# Fitting a nanobody to ribosomal protein bL27

The target is bL27, a protein of the large subunit of the bacterial ribosome. The site is a patch of strands and neighbouring loops, and the binder is a nanobody of 119 residues.

Target sequence: MAHKKAGGSSRLGRDSESKRLGVKLNHGEQAKTGAIIIRQRGTKYHPGKNVERGKDDTLYALTEGLVAFTTKKMLKFNNRLKSTKFVNVIEFTPVKTGVSSDK

Starting nanobody: EVQLLESGGGEVQPGGSLRLSCAASGFTVSDYDMSWYRQAPGKQREWVSVIQSDGEISYAESVKGRFTISRDNAKNTLYLQMSSLRAEDTAVYYCAKLELRGGTMYLYWGQGTLVTVKP

In silico complex, binder last:
Amino acid sequence: MAHKKAGGSSRLGRDSESKRLGVKLNHGEQAKTGAIIIRQRGTKYHPGKNVERGKDDTLYALTEGLVAFTTKKMLKFNNRLKSTKFVNVIEFTPVKTGVSSDK
Amino acid sequence: EVQLLESGGGEVQPGGSLRLSCAASGFTVSDYDMSWYRQAPGKQREWVSVIQSDGEISYAESVKGRFTISRDNAKNTLYLQMSSLRAEDTAVYYCAKLELRGGTMYLYWGQGTLVTVKP
Repeated sequence: MAHKKAGGSSRLGRDSESKRLGVKLNHGEQAKTGAIIIRQRGTKYHPGKNVERGKDDTLYALTEGLVAFTTKKMLKFNNRLKSTKFVNVIEFTPVKTGVSSDK
Repeated sequence: EVQLLESGGGEVQPGGSLRLSCAASGFTVSDYDMSWYRQAPGKQREWVSVIQSDGEISYAESVKGRFTISRDNAKNTLYLQMSSLRAEDTAVYYCAKLELRGGTMYLYWGQGTLVTVKP
């Protein structure tokens, strides 16, 4: 038997994995090294700076930092403009503002 | 210079509602990603919600369906409408401007406004 017919729909990874998909750390949240940022099927979000994509398309932080979503629009040949979302973990610098601290 | 002034905090009973405001100056609110954070006594500051400059909105799971972030470009003001408030929502709430520049995220924030949810 050199090959197998796909028997039935693939039911592995169904409801329990689907319930765990989604954005786990949003734009503006801090990430620790190794933190899961996005669980996804496919690459709706692409890895950017300091982010790695695992085998199941999960995006992980490679460093500590602030999660930043960025979008690049790539003009494809003949009028295709494709927005591609990237997830980055970026060093951040707090900048204190406001007047009450200045008293 | 960038200034953020939060207001609208106060005491409220469980199930109540409040609207927080963040008056911004020195920049145009709609040009930047704007966020709310909160810090409960004795705890680390946590992210609450963000509205990105393109209008995309996200919420922390703990506040989804109860809080609504918005902005009024004519008044250069960010809002957080809070409803169905719970004791765990008690915190100082901070408005923040997020600016990604040269590979670094600059996180500007003000001094906050206190929300207390009392039985």

Numbering runs sequentially along each chain and follows no antibody scheme. Every structure and outcome here is a computed prediction, and none has been checked by experiment.

In the starting model, the binder's CDR1 and CDR2 loops and nearby framework gather around target His27 and Gly28. Its CDR3 loop and the adjoining Trp109 run alongside target Ile90 to Thr97, pairing backbone to backbone. Each mutant is made from the best design so far, called the baseline, and compared with it.

## CDR3 along the target strand

Problem: True or false: Leu98Phe + Leu100Ile + Thr104Ile makes the nanobody a weaker binder in the model.

Solution: False; predicted binding barely shifts, and the baseline stays. Binder Phe98 rests on target His27 and Gly28, which leucine only grazes, while Ile100 keeps the contact with target Ile90. Binder Ile104 reaches target Phe92, and Met105 gains target Ala68. These added contacts bring no net benefit, though the individual effects could be cancelling.

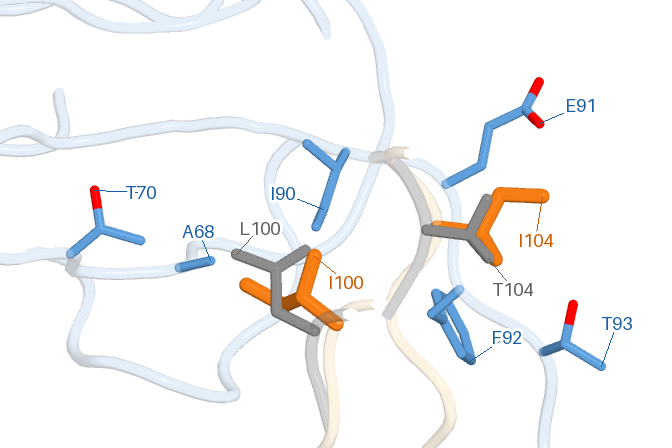
Thr104Ile and Leu100Ile near target Ile90 and Phe92, with old side chains gray, new ones orange and target residues blue. Only one of the repeated predictions is pictured each time, with dashes for its possible hydrogen bonds; the text follows the consensus of the predictions, so the two can differ.

Problem: Is the Met105Arg mutant a predicted improvement over the baseline?

Solution: No, it is a large step backward. Binder Met105 lies against target Leu66, Ile90 and Phe92, while its backbone hydrogen-bonds to Glu91 and Thr93. The mutant cannot be placed reliably on the target, probably because this greasy patch offers little to a charged, strongly hydrated side chain.

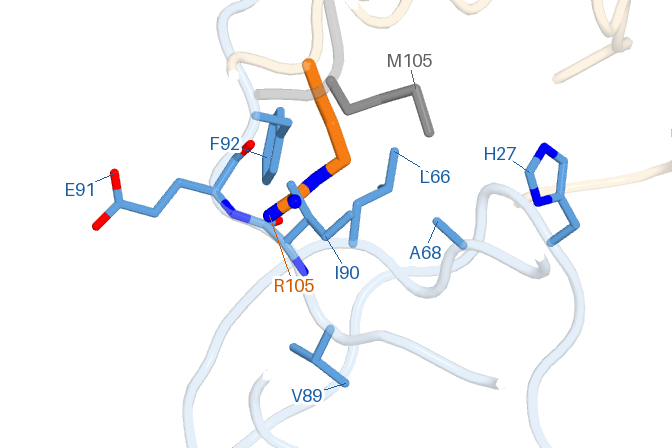
Met105Arg laid onto the baseline pose, beside target Leu66, Ile90 and Phe92.

## The His27 loop and the strand beside it

Problem: Does Asp33Glu + Thr104Arg + Met105Gln strengthen or weaken the modelled complex?

Solution: It weakens it greatly, leaving no dependable binding arrangement. Binder Asp33 hydrogen-bonds to target His27, and glutamate lengthens its reach. Arginine adds charge where Thr104 skims the target strand, and glutamine brings a polar amide to the hydrophobic patch under Met105. Any of these could contribute to the loss.

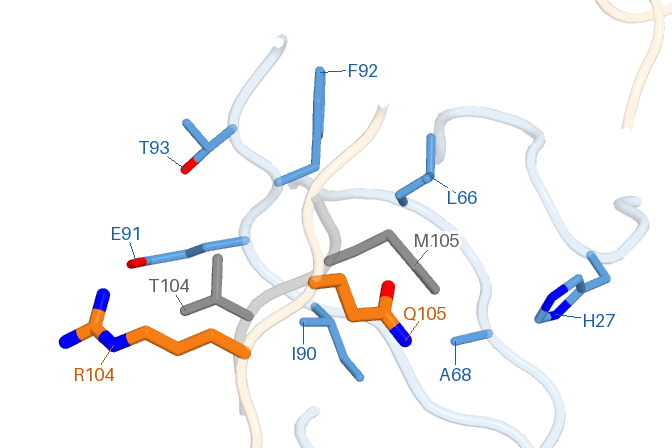
Met105Gln and Thr104Arg overlaid on the baseline pose, near target Leu66 and Ile90 to Thr93.

Problem: Is the Asp33Gln mutant expected to bind more strongly than the baseline?

Solution: No, it is predicted to be far weaker. Binder Asp33 both touches and hydrogen-bonds to target His27, whereas the mutant has no trustworthy pose. Glutamine is longer and neutral, so the histidine may need aspartate's short reach, its charge, or both.

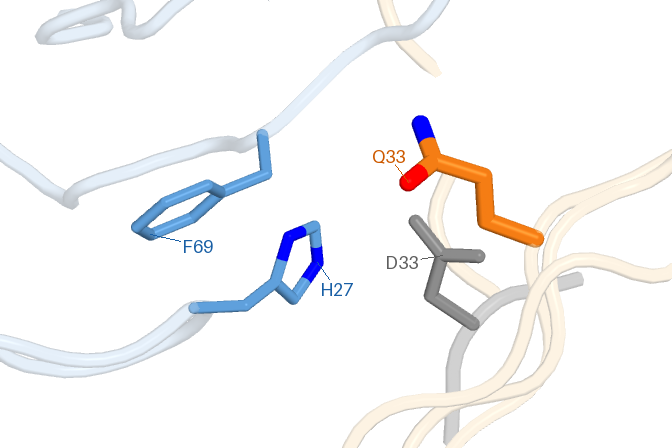
Asp33Gln beside target His27 and Phe69.

Problem: Does Gln52Ser compromise predicted recognition of the target?

Solution: Yes, severely. Binder Gln52 in CDR2 leans on target His27, and with serine the model finds no convincing complex. Serine is also polar but much shorter, which suggests that the histidine needs a side chain long enough to cover it.

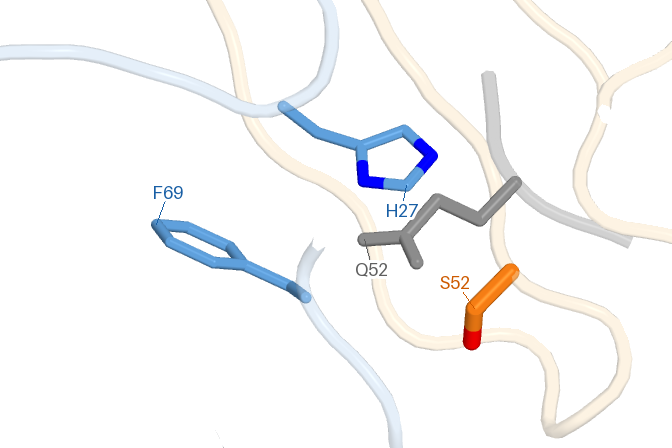
Gln52Ser with target His27 and Phe69.

## The stretch from Glu91 to Thr97

Problem: True or false: Tyr108Ile weakens predicted binding.

Solution: True, and by a wide margin. Binder Tyr108 lies across target Val95 and Thr97, while the mutant's position on the target is uncertain. Isoleucine is hydrophobic, but its compact, branched shape probably cannot stand in for a broad ring.

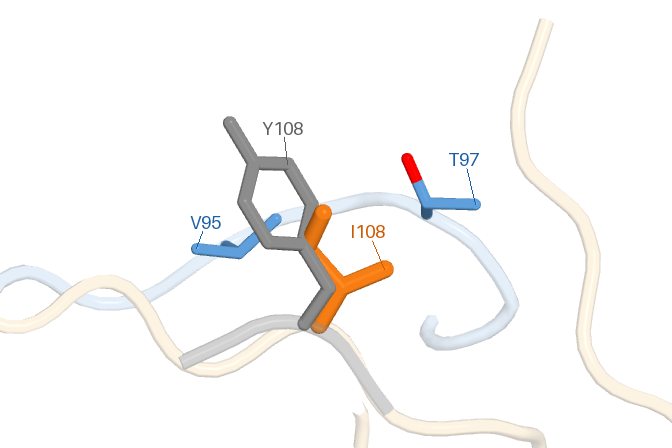
Tyr108Ile next to target Val95 and Thr97.

Problem: Does the Leu107Tyr mutant improve on the baseline's computed binding?

Solution: No, it is a major setback, with no reliable pose. Binder Leu107 contacts target Phe92 and forms backbone hydrogen bonds with Thr93 and Val95. A bulky ring may be hard to accommodate where the two backbones run so close.

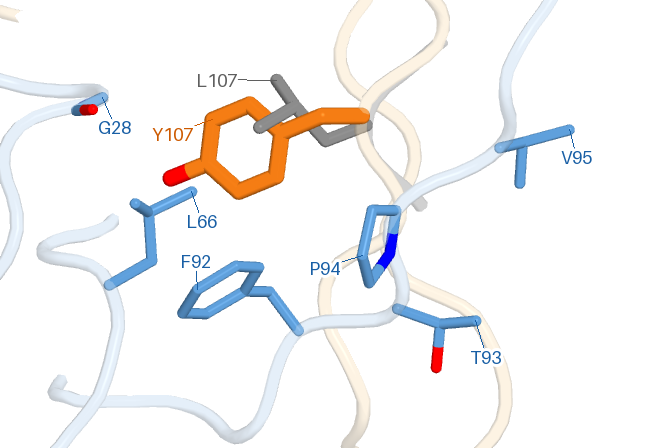
Leu107Tyr placed on the baseline pose, among target Leu66, Phe92 and Pro94.

Problem: Does Thr104Ile alone strengthen or weaken the predicted complex?

Solution: It strengthens it, and this mutant becomes the baseline. Binder Thr104 only brushes target Ile90, Glu91 and Thr93, whereas isoleucine settles against Glu91 and Phe92. It keeps threonine's strand-friendly branching and adds nonpolar surface, apparently outweighing a lost hydrogen bond from binder Trp47 to the target His27 backbone. Its companions in the first mutant presumably masked this gain.

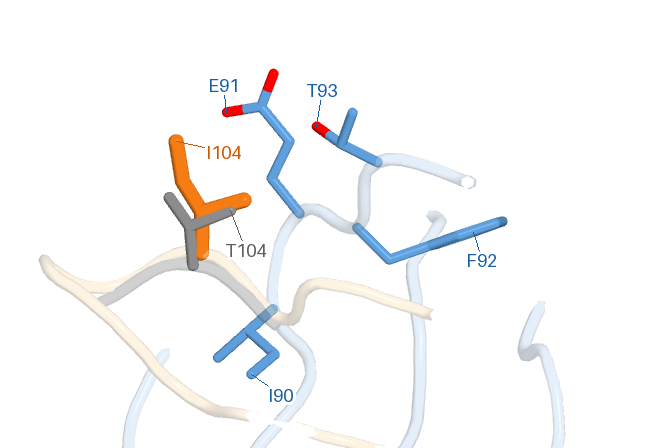
Thr104Ile alongside target Ile90, Glu91, Phe92 and Thr93.

## Around His27 and Phe69

Problem: Is the Gln52Met mutant predicted to be a stronger binder than the baseline?

Solution: Yes, stronger, and it is carried forward with Thr104Ile. Binder Met52 keeps the contact with target His27 and extends to Phe69, and the hydrogen bond from binder Trp47 returns. Methionine has roughly glutamine's length without its polar amide, which likely suits these two rings. Together with the serine result, this points to a need for reach.

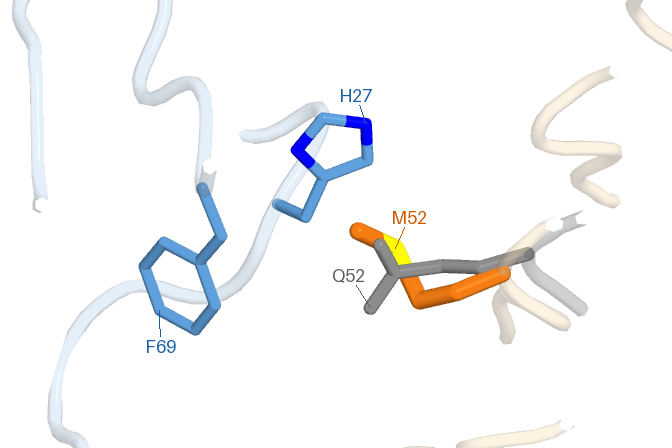
Gln52Met near target His27 and Phe69.

Problem: Does Asp33Glu + Ile104Asp + Tyr108Val compromise recognition in the model?

Solution: Yes, badly, and the pose shifts. Binder Glu33 and Met52 leave target His27 for Thr70, with Glu33 also hydrogen-bonding to the Thr71 backbone. Binder Asp104 and Val108 make no lasting contact, and Tyr37 loses its hydrogen bond to target Gly28. Both halves of the interface are disturbed, and no single replacement can be blamed.

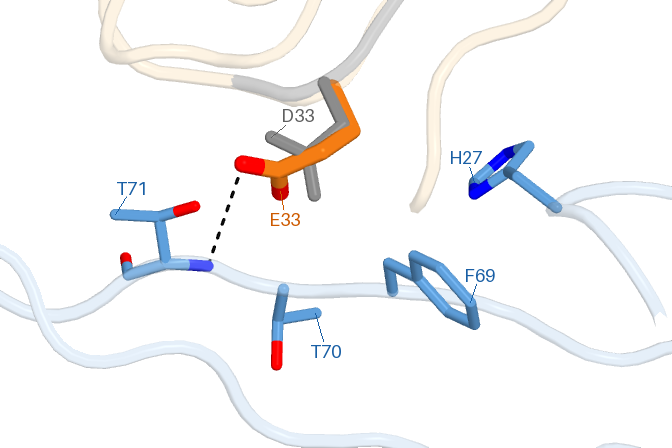
Asp33Glu with the old binder laid onto the new pose, near target His27, Thr70 and Thr71.

## CDR3 and the Leu66, Ile90 and Phe92 patch

Problem: True or false: Met105His makes the nanobody a weaker binder in the model.

Solution: True, it is predicted to be much weaker. Binder Met105 can bend to fit target Leu66, Ile90 and Phe92, whereas histidine is rigid and polar and yields no credible pose. As with arginine, polarity seems poorly suited to this patch.

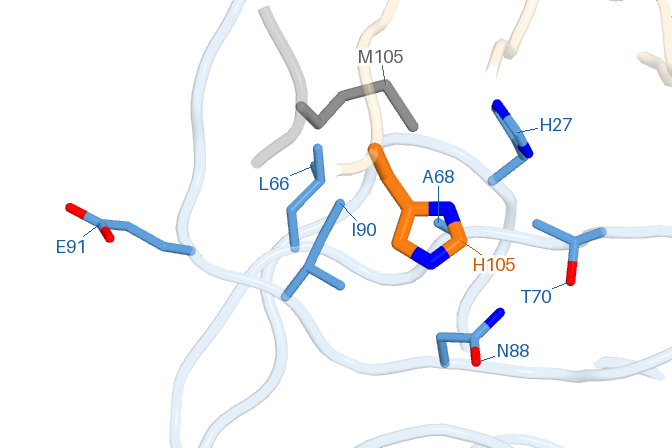
Met105His among target Leu66, Ala68 and Ile90.

Problem: Is Ile104Tyr + Met105Ser + Tyr108Ser an improvement in predicted binding?

Solution: No, it falls far behind, and no clear complex emerges. The serines remove most of the side-chain surface that meets the target's hydrophobic patch and its Val95 and Thr97. That could explain the loss, but tyrosine also replaces the isoleucine lying on target Glu91 and Phe92, and the effects cannot be separated.

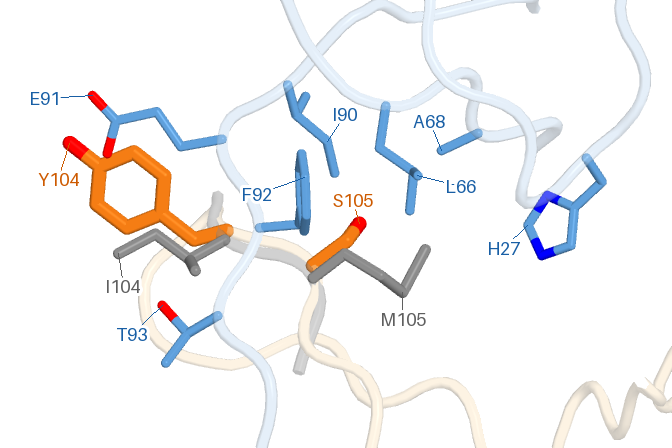
Met105Ser and Ile104Tyr superimposed on the baseline pose, by target Leu66, Ile90 and Phe92.

Problem: Does Leu98Gly strengthen or weaken the computed complex?

Solution: It weakens it sharply, leaving the pose unresolved. Binder Leu98 hardly reaches target His27 and Gly28, so its contacts do not explain the result. Leucine may support the shape of CDR3, which a flexible glycine could loosen.

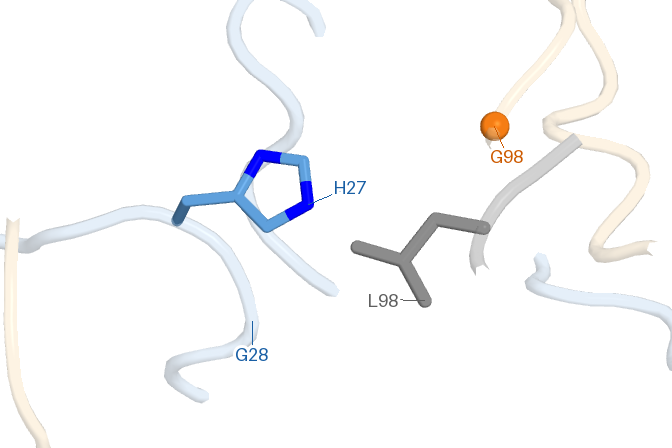
Leu98Gly near target His27 and Gly28.

Problem: Is the Leu107Phe mutant modelled as a stronger binder than the baseline?

Solution: No, far weaker. Binder Phe107 keeps the contact with target Phe92 and the backbone bonds to Thr93 and Val95, and even adds Leu66, so the contacts do not account for the drop. Since tyrosine also fares poorly here, an aromatic ring may crowd or strain the fit.

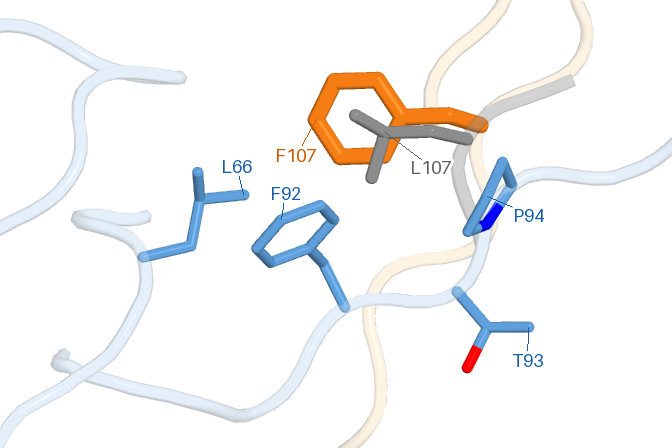
Leu107Phe beside target Leu66, Phe92 and Pro94.

Problem: Does Ile104Leu compromise predicted recognition of the target?

Solution: Yes, recognition suffers. Binder Leu104 still meets target Glu91 but loses Phe92, and binder Met105 slips off target Ile90. New contacts from binder Leu100 to target Ile90 and binder Gln111 to target Val99 do not compensate. Leucine and isoleucine are isomers, so branching next to the backbone appears to matter here.

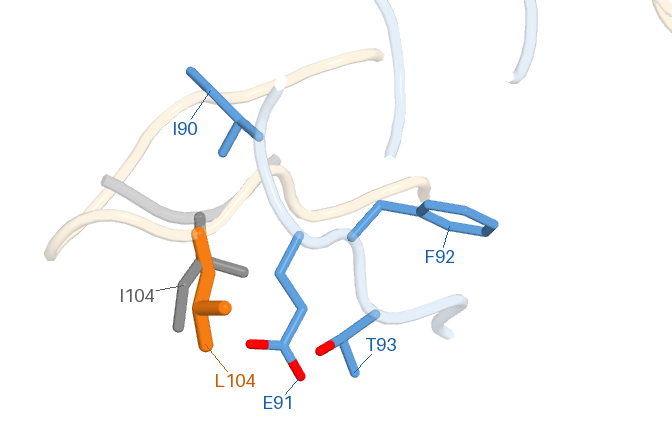
Ile104Leu along target Ile90, Glu91 and Phe92.

## Asn26 and the stretch from Ile90 to Thr97

Problem: True or false: Ser58Gly + Leu100Ile + Leu107Val weakens computed binding.

Solution: False, predicted binding strengthens, and all three replacements enter the baseline. Binder Gly58 gives up serine's hydrogen bond and most of its contact with target Asn26. Binder Ile100 sits against target Ile90, which the baseline's leucine only skims, and Val107 preserves the contact with target Phe92 and the backbone pairing. Elsewhere, binder Met105 gains target Ala68 while Ile104 loses target Glu91.

Isoleucine and valine favor extended backbones and may help CDR3 lie along the target, but no replacement can take the credit alone.

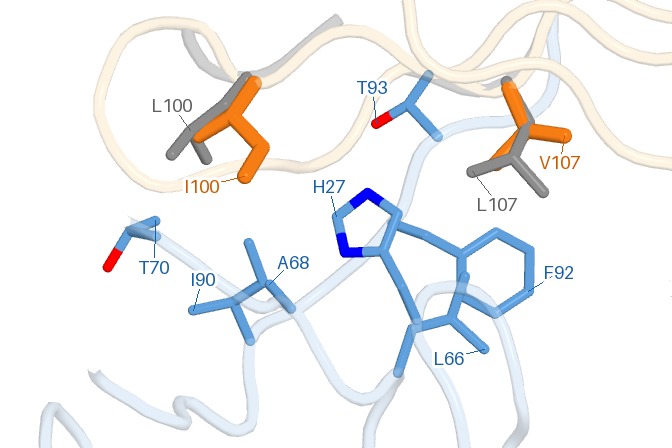
Leu107Val and Leu100Ile with target Leu66, Ala68, Ile90 and Phe92.

Problem: Is the Tyr108Thr mutant a predicted improvement over the baseline?

Solution: No, it is a step backward, and tyrosine stays. Binder Thr108 scarcely reaches target Val95 and Thr97, and neighbouring Trp109 loses a hydrogen bond from its backbone to target Thr97. As with isoleucine here, a smaller side chain seems unable to cover the surface that the ring does.

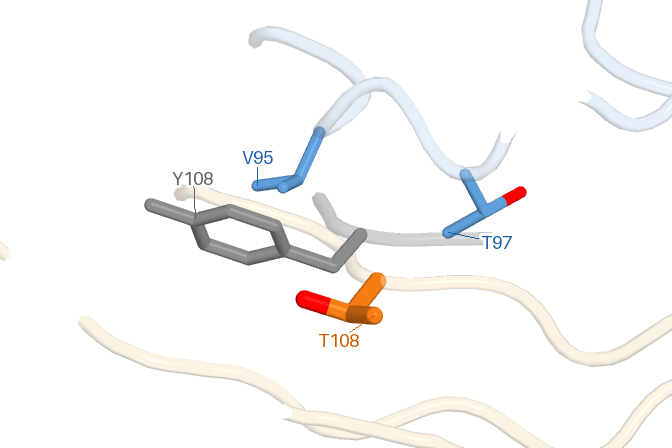
Tyr108Thr beside target Val95 and Thr97.

## The interface as a whole

The best design is Gln52Met + Ser58Gly + Leu100Ile + Thr104Ile + Leu107Val. It is predicted to bind far better than the starting nanobody, and its interface is modelled with confidence.

Final sequence: EVQLLESGGGEVQPGGSLRLSCAASGFTVSDYDMSWYRQAPGKQREWVSVIMSDGEIGYAESVKGRFTISRDNAKNTLYLQMSSLRAEDTAVYYCAKLEIRGGIMYVYWGQGTLVTVKP

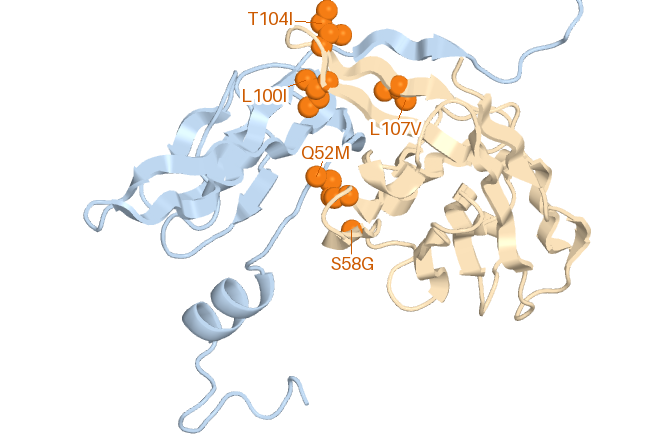
The final complex, with the target pale blue, the binder pale orange and side chains that differ from the start as orange spheres.

The predictions favor a binder that holds two parts of the target together. Around target His27, they favor a short, acidic Asp33 and a long, nonpolar Met52 that also reaches target Phe69. Binder Tyr37 and Trp47 hydrogen-bond to the nearby target backbone, and Glu56 forms a salt bridge with target Lys85, though no mutant tests these positions.

Along target Ile90 to Thr97, the predictions favor backbone pairing supported by hydrophobic side chains of particular shapes. The binder does best with isoleucine at 104, flexible methionine at 105, aliphatic valine or leucine at 107, and a broad tyrosine at 108. Ile100 and Gly58 belong to the best design, but their separate value is unknown.

The predictions disfavor polar or charged residues at binder position 105, aromatic rings at 107 and smaller side chains at 108, as well as glutamine at 33, serine at 52, glycine at 98 and leucine at 104. On this surface, the shape of a side chain appears to matter more than simply adding contacts.